Designing a minibinder against the growth inhibitor PemK

Target sequence: MIRGEIWTVAGGVYTTKTRPAVIVQDGLFDATLSVVVAPMTSHLLDAPLMRIRIPAGEGGLSGLDRDSDVMVDKLTAVRRSNVLARVGRLTSEQLVEVERSLMAFLGLAR

Starting binder sequence: MSERERELVRLAVEFDAAALRLREEALRRDREERGDDDDDEDALYNRPRVVPIPLRFGGGEPEFVPTIKTRYPEIARRARRLFEEALRRLQ

Modelled complex:
Amino acid sequence: MIRGEIWTVAGGVYTTKTRPAVIVQDGLFDATLSVVVAPMTSHLLDAPLMRIRIPAGEGGLSGLDRDSDVMVDKLTAVRRSNVLARVGRLTSEQLVEVERSLMAFLGLAR
Amino acid sequence: MSERERELVRLAVEFDAAALRLREEALRRDREERGDDDDDEDALYNRPRVVPIPLRFGGGEPEFVPTIKTRYPEIARRARRLFEEALRRLQ
Repeated sequence: MIRGEIWTVAGGVYTTKTRPAVIVQDGLFDATLSVVVAPMTSHLLDAPLMRIRIPAGEGGLSGLDRDSDVMVDKLTAVRRSNVLARVGRLTSEQLVEVERSLMAFLGLAR
Repeated sequence: MSERERELVRLAVEFDAAALRLREEALRRDREERGDDDDDEDALYNRPRVVPIPLRFGGGEPEFVPTIKTRYPEIARRARRLFEEALRRLQ
């Protein structure tokens, strides 16, 4: 698991379904029991402050079948055993956008 | 890896294990009280989250930023104490 990769995730509020999520935890912290992820949804909303739109994966890197939003405001930690299969990854530009939105949401923008 | 980074990793491992216990307790209580059907996006936002965030951006210093969302005041207080302890040990 590497930051910026998209994986299917199960567990917690998601135990009845798997959902795609972006790994946002830095690799320095690979020894933790859980990993911090930003969940993704194909239920698209026009809310650009908290959502980063990732196009479907044809010709791209995401591996997703449908356009999806990364939900920055819904960060969660999941057990690493519930991170199941790698779907794809964000482009470098998309990862920068996610990081910028995370910094703003968390009050770290300087 | 530097001594500072080793200390941060040790703290992150400890903090993660403790926060996970709090999150699981909050989820257990919520499930018992609500019997949740969890396919609704709005319901996902309302679910308890206690997330340790040992984040690093742009190659800078790692940040510990707590995200506490729970409807249970006692769990919120325990999570806040845990995060304050973690931040104090970083200083």

Every structure and binding outcome here is a computed prediction, with no affinity measurement behind it.

Candidate 1. The starting binder, the first reference, receives Glu5→Leu, Leu8→Lys, Arg47→Phe and Phe57→Arg. Glu5 rests on target Leu28, Leu8 grazes target Phe29, Arg47 has no stable partner, and Phe57 lies against target Glu99, Leu102, Met103 and Leu108. The set seems to diminish predicted affinity sharply. No reliable binding pose emerges. Charges at two hydrophobic positions may be responsible, but the replacements cannot be judged separately.

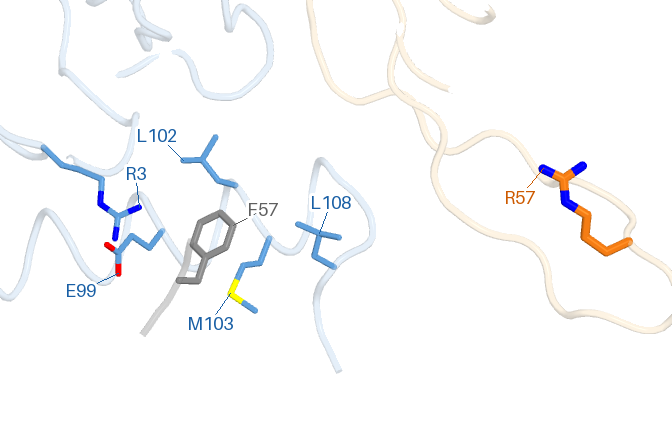
Phe57→Arg overlaid on the reference pose near target Glu99, Leu102, Met103 and Leu108, with the old side chain gray, the new one orange and target residues blue. The close-ups each come from a single predicted structure, whose polar contacts are dashed; the discussion ignores those that don't recur across predictions.

Candidate 2. The replacements are Glu5→Trp, Asp16→Ala, Arg49→Asn and Ile53→Phe. Glu5 touches target Leu28, Asp16 hydrogen-bonds to the target's Leu33 backbone and Ser34, Arg49 meets target Leu75 and Thr76, and Ile53 meets target Leu106. What happens to predicted binding is that it falls steeply. The pose is again uncertain. Alanine cannot make aspartate's side-chain hydrogen bonds, one plausible cause among several.

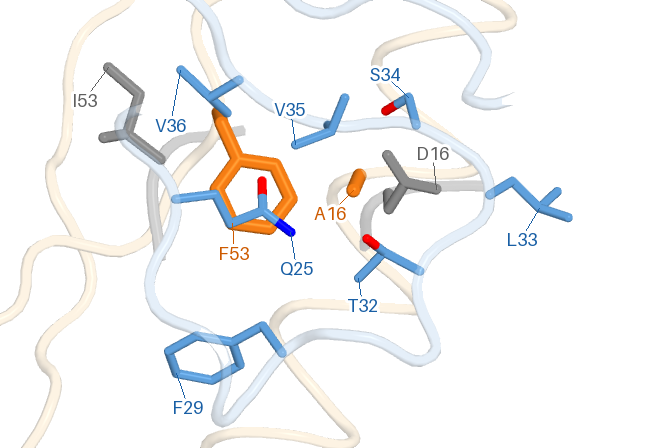
Asp16→Ala and Ile53→Phe overlaid on the reference pose, with target Phe29, Leu33, Ser34 and Val36.

Candidate 3. Leu8→Ser alters a first-helix residue that only brushes target Phe29. The variant's affinity is estimated to be far lower than the reference's. It has no dependable pose. So slight a contact cannot explain this; leucine may instead support the binder's own fold.

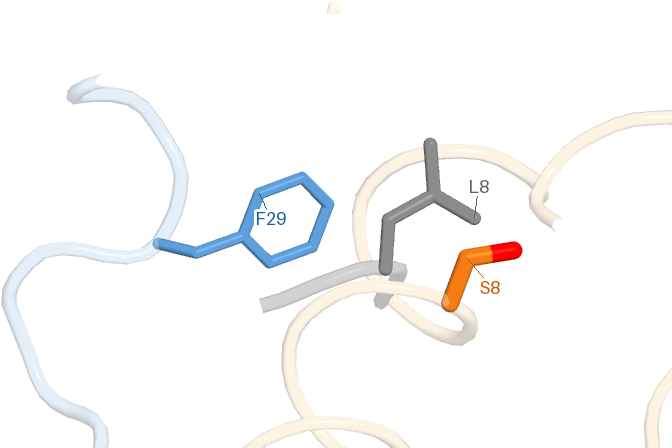
Leu8→Ser beside target Phe29.

Candidate 4. Arg47→Lys changes a loop residue with no lasting target contact, and Pro54→Ile a strand residue resting on target Phe29. The variant shows improved predicted binding and becomes the reference. Lys47 stays free and Ile54 keeps the Phe29 contact. The backbones of binder Asp40 and Glu41 now hydrogen-bond to target Arg19, although Glu41 loses its salt bridge there. Isoleucine probably suits a strand better than proline, but its contribution is not isolated.

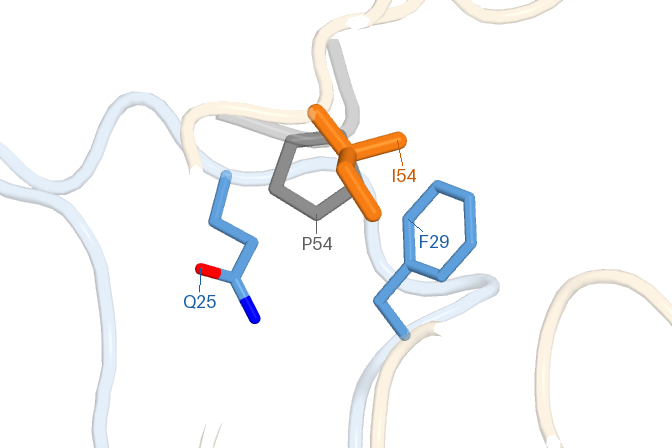
Pro54→Ile near target Gln25 and Phe29.

Candidate 5. Leu8→Ala shortens the side chain at the edge of target Phe29. This seems to diminish modelled affinity greatly. Ala8 makes no steady contact, the pose shifts, and binder Glu5 leaves target Leu28. Since alanine favors helices, lost bulk is a likelier cause than lost helicity.

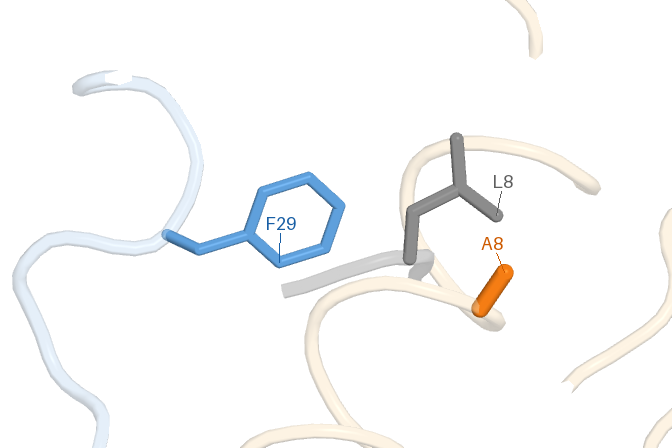
Leu8→Ala beside target Phe29.

Candidate 6. Phe57→Leu comes with Glu63→Arg. Phe57 covers target Glu99, Leu102, Met103 and Leu108, and Glu63 also touches that leucine. Predicted binding stays put, and so does the reference. Leu57 retains target Glu99 and Met103, while Arg63 lies on target Leu108. A smaller hydrophobic side chain appears sufficient at 57.

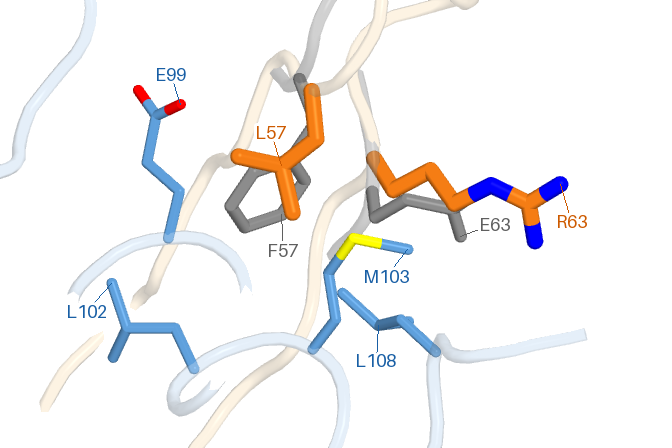
Phe57→Leu and Glu63→Arg with target Glu99, Leu102, Met103 and Leu108.

Candidate 7. Pro52→Leu replaces a strand proline that has no steady partner on the target. Affinity is estimated to be higher than the reference's, and the replacement is kept. Leu52 merely grazes target Val36, but binder Ile54, Leu55 and Phe64 gain contacts with target Gln25, Val24 and Phe29, respectively. The benefit is probably indirect: removing proline restores a backbone NH and may let the strand settle against the target.

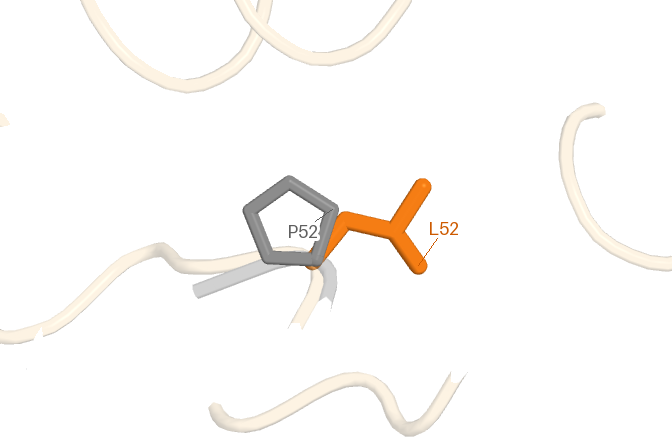
Pro52→Leu, with no target residue near enough to draw.

Candidate 8. The replacements are Arg23→His, Tyr45→Leu, Lys47→Ala and Glu63→Arg. Arg23 touches target Ser34 and Ala77; Tyr45, target Pro39, Met71 and Lys74; and Lys47, target Gly11. Glu63 meets target Leu108 and forms a salt bridge with target Arg110. The variant shows improved predicted binding, and all four carry forward. His23 hydrogen-bonds to the target's Thr76 and Ala77 backbone, Leu45's backbone bonds to target Lys74, and Ala47 brushes target Tyr14. Arg63 keeps only the Leu108 contact. The new hydrogen bonds may help, but no single replacement can take the credit.

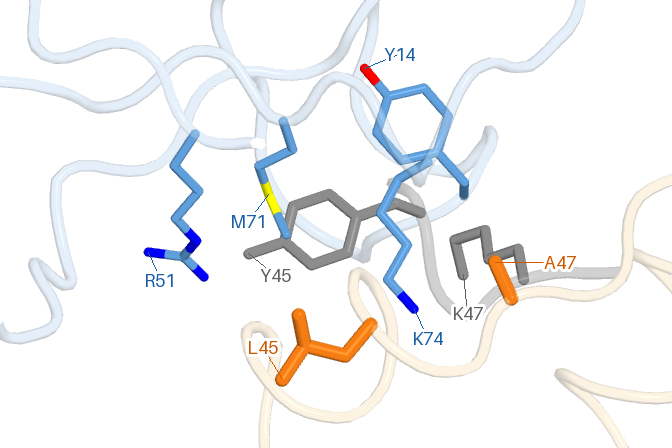
Tyr45→Leu and Lys47→Ala near target Tyr14, Met71 and Lys74, with the old binder overlaid on the new pose.

Candidate 9. Val9→Phe and Phe57→Asn alter residues lying on target Leu28 and Phe29, and on target Glu99 and Met103, respectively. The pair seems to diminish predicted affinity and is dropped. Phe9 keeps both partners, but binder Met1 and Glu5 lose target Leu28, and Asn57 only skims target Arg3 and Met103. Crowding at 9 or lost hydrophobic cover at 57 could each be the cause.

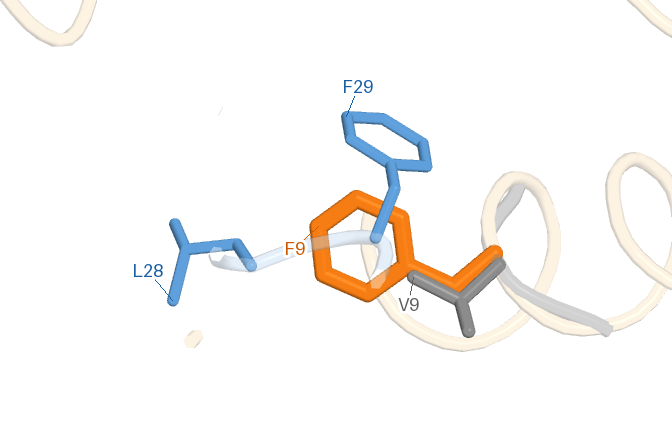
Val9→Phe with target Leu28 and Phe29.

Candidate 10. This combines Leu8→Met, Glu24→Ile, Glu41→Arg and Leu55→Val. Leu8 brushes target Phe29, Glu24 and Glu41 form salt bridges with target Arg79 and Arg19, and Leu55 rests on target Val24. What happens to modelled binding is that it drops sharply. Both bridges vanish, Arg41 finds no stable partner, Val55 leaves target Val24, and Met8 still grazes target Phe29. Removing two acids that face arginines is the likeliest explanation.

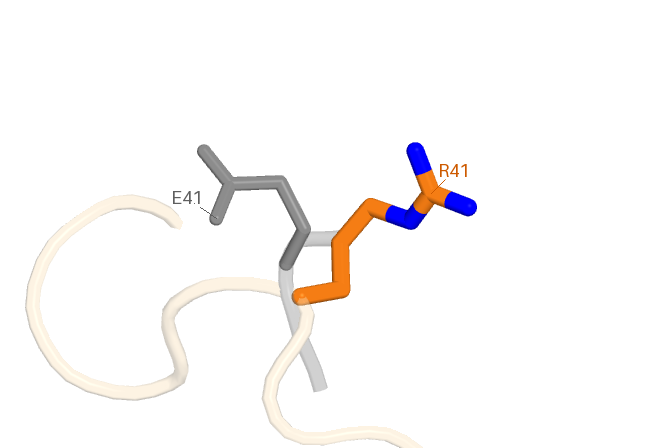
Glu41→Arg, with the old binder overlaid on the new pose and no target residue near enough to draw.

Candidate 11. Ala43→Glu and Arg63→Met change a light contact with target Tyr14 and a firmer one with target Leu108. Affinity is estimated to be lower than that of the reference, which stands. Glu43 only grazes target Val13, Met63 only grazes target Arg110, and binder His23 loses its bond to target Thr76. The contacts do not reveal which replacement is responsible.

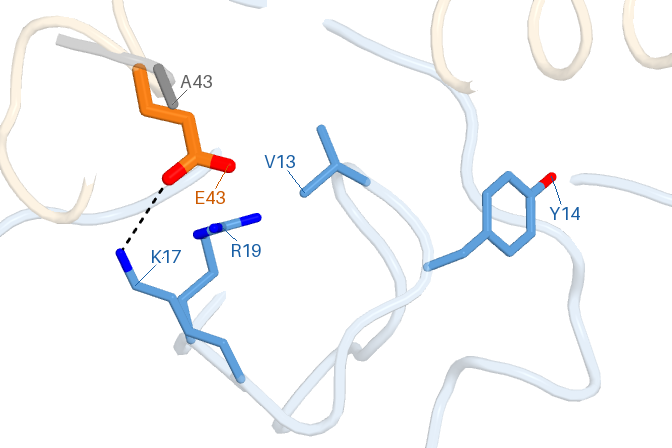
Ala43→Glu near target Val13, Tyr14, Lys17 and Arg19.

Candidate 12. The replacements are Val9→Ala, His23→Glu, Arg31→Ala and Ile54→Pro. Val9 touches target Leu28 and Phe29, and Ile54 the latter. His23 hydrogen-bonds to target Thr76 and Ala77, and Arg31 to the backbone of target Gly12 and Val13. The variant shows reduced predicted binding and is set aside. The pose shifts, both sets of hydrogen bonds disappear, and Ala9 hardly reaches its partners, although Pro54 contacts target Phe29 and Val36. Several losses probably add up.

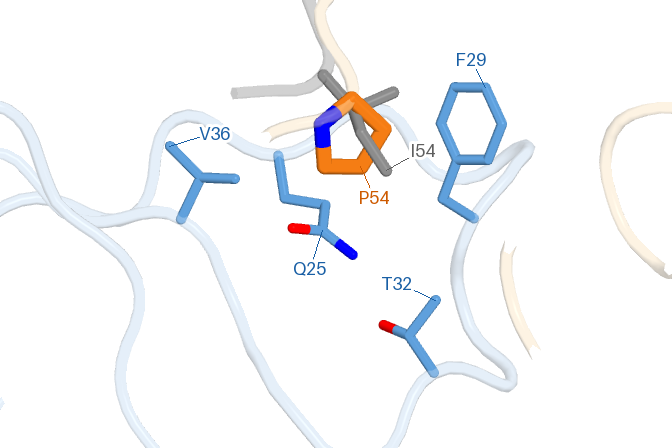
Ile54→Pro with target Gln25, Phe29, Thr32 and Val36.

Candidate 13. Met1→Phe changes the terminal residue, which lies on target Leu28. It seems to leave predicted affinity intact and is not adopted. Phe1 makes the same contact, so either hydrophobic side chain apparently serves.

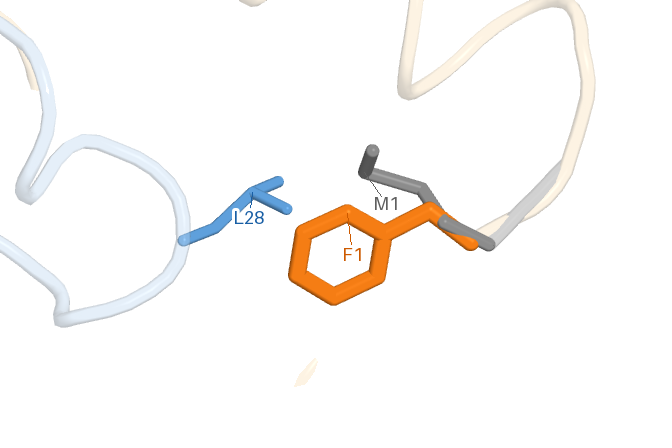
Met1→Phe beside target Leu28.

Candidate 14. This combines Val13→Phe, Leu20→Phe, Glu24→Gln and Leu44→Ser. Val13 meets target Ala31 and Thr32; Leu20, target Leu33, Ser34 and Arg79; and Leu44, target Tyr14, Thr15, Pro39 and Met71. Glu24 pairs with target Arg79. Predicted binding goes down steeply. No trustworthy pose remains. Oversized rings, the lost charge and a small polar residue in a largely hydrophobic site could all contribute.

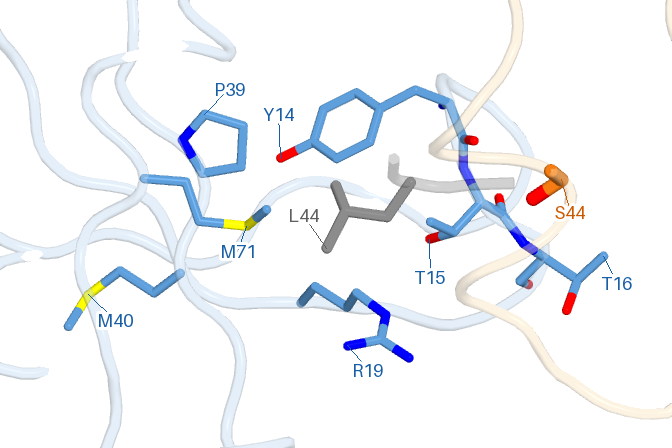
Leu44→Ser overlaid on the reference pose, with target Tyr14, Thr15, Pro39 and Met71.

Candidate 15. Leu8→Tyr enlarges the residue that skims target Phe29. Affinity is estimated to be close to the reference's, and leucine stays. Tyr8 lies more fully against that ring, while binder Leu44 loses target Tyr14. Set beside serine and alanine, this suggests that position 8 needs bulk more than it needs extra target contact.

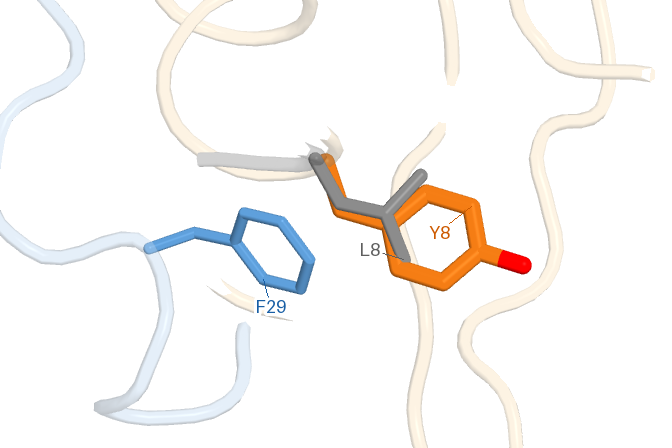
Leu8→Tyr beside target Phe29.

Candidate 16. Glu5→Gln removes the charge from a residue resting on target Leu28. The variant shows unchanged predicted binding, so the reference stands. Gln5 keeps the contact, which probably depends on the side chain's carbon atoms rather than its charge.

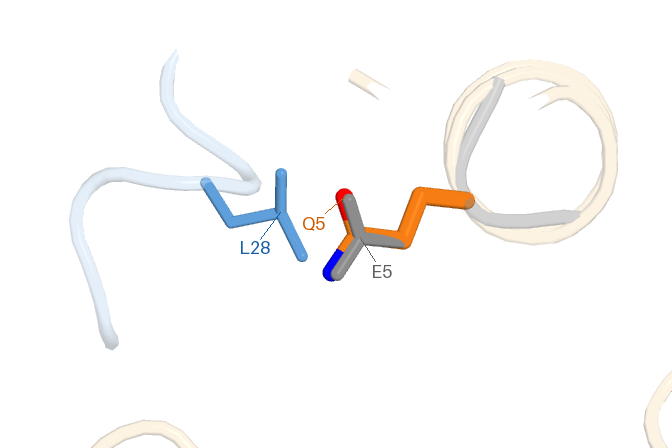
Glu5→Gln beside target Leu28.

Candidate 17. Glu24→Lys reverses the charge in the salt bridge with target Arg79. It seems to diminish predicted affinity severely. Lys24 puts a positive charge near that arginine, and binder His23 and Leu27 lose target Ala77 and Tyr14. Losing the attraction likely unseats this part of the helix, with repulsion adding to the cost. That also fits the losses in candidates carrying Ile24 or Gln24.

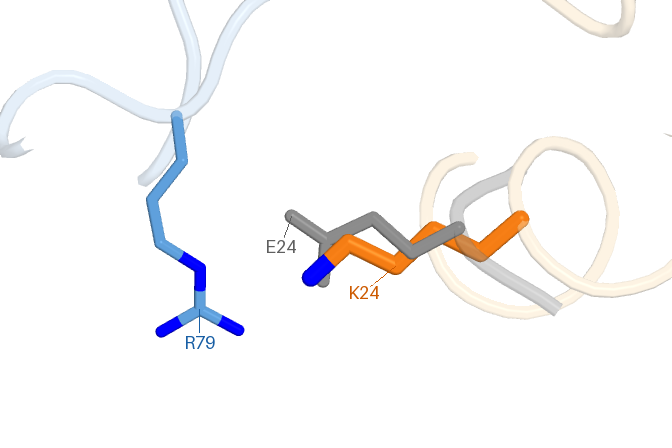
Glu24→Lys beside target Arg79.

Candidate 18. His23→Gln and Leu55→Ala alter the hydrogen bonds to target Thr76 and Ala77 and the contact with target Val24. What happens to modelled binding is that it stays put, leaving the reference in place. Gln23 keeps the bond to the target's Ala77 backbone, and Ala55 brushes target Leu106 and Leu108. The Thr76 bond and Val24 contact appear dispensable here.

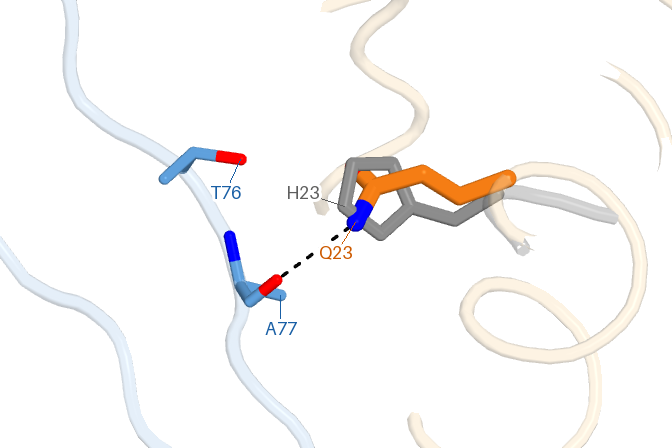
His23→Gln with target Thr76 and Ala77.

Candidate 19. His23→Arg is paired with Phe57→Gly. His23 bonds to target Thr76 and Ala77, and Phe57 covers target Glu99 and Met103. Affinity is estimated to be lower than the reference's, and neither replacement is kept. Arg23 still bonds to the target's Ala77 backbone, whereas Gly57 scarcely reaches target Glu99. Since Gln23 also lacks the Thr76 bond and is tolerated, losing the ring at 57 is the likelier cause.

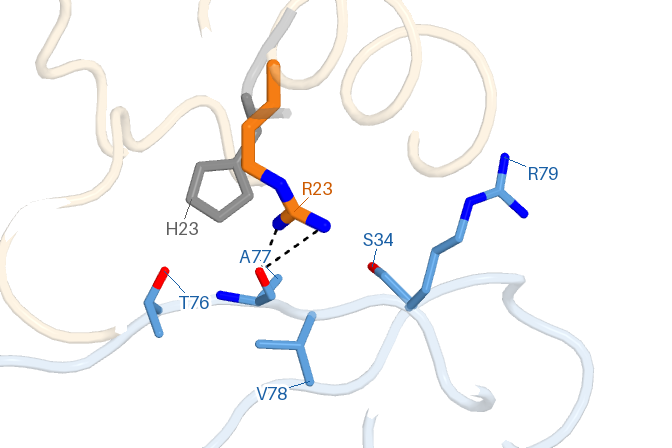
His23→Arg with target Ser34, Thr76, Ala77 and Arg79.

The best design is candidate 8, predicted to bind far better than the start, with a confidently modelled interface. Its net replacements are Arg23→His, Tyr45→Leu, Arg47→Ala, Pro52→Leu, Pro54→Ile and Glu63→Arg.

Final binder sequence: MSERERELVRLAVEFDAAALRLHEEALRRDREERGDDDDDEDALLNAPRVVLIILRFGGGEPRFVPTIKTRYPEIARRARRLFEEALRRLQ

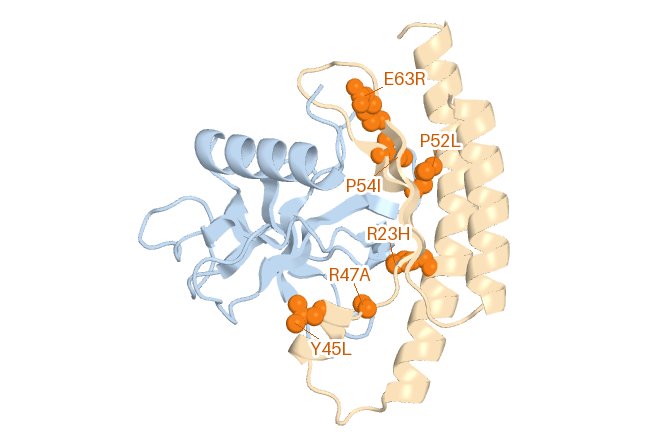
The final complex, with the target pale blue, the binder pale orange and side chains that differ from the start as orange spheres.

Against PemK, the predictions favor acids facing the target's arginines: most clearly binder Glu24 opposite Arg79, and probably binder Glu41 opposite Arg19. They also favor hydrogen bonds to exposed target backbone, from binder Asp16 to Leu33 and Ser34, from a donor such as histidine or glutamine at binder position 23 to Ala77, and from binder Arg31 to Gly12 and Val13. These are tested only in combinations.

The modelled hydrophobic contacts come from binder Val9 and Ile54 around target Leu28 and Phe29, binder Val13 and Leu20 along target Ala31 to Ser34, binder Leu44 against target Tyr14, Pro39 and Met71, and phenylalanine or leucine at binder position 57 over target Met103. Binder position 8 appears to need a large side chain such as leucine or tyrosine, despite touching little, while positions 1 and 5 accept conservative replacements. The predictions argue against small residues at 8, a positive charge at 24 and proline at 52, and less firmly against proline at 54 and polar residues or glycine at 57.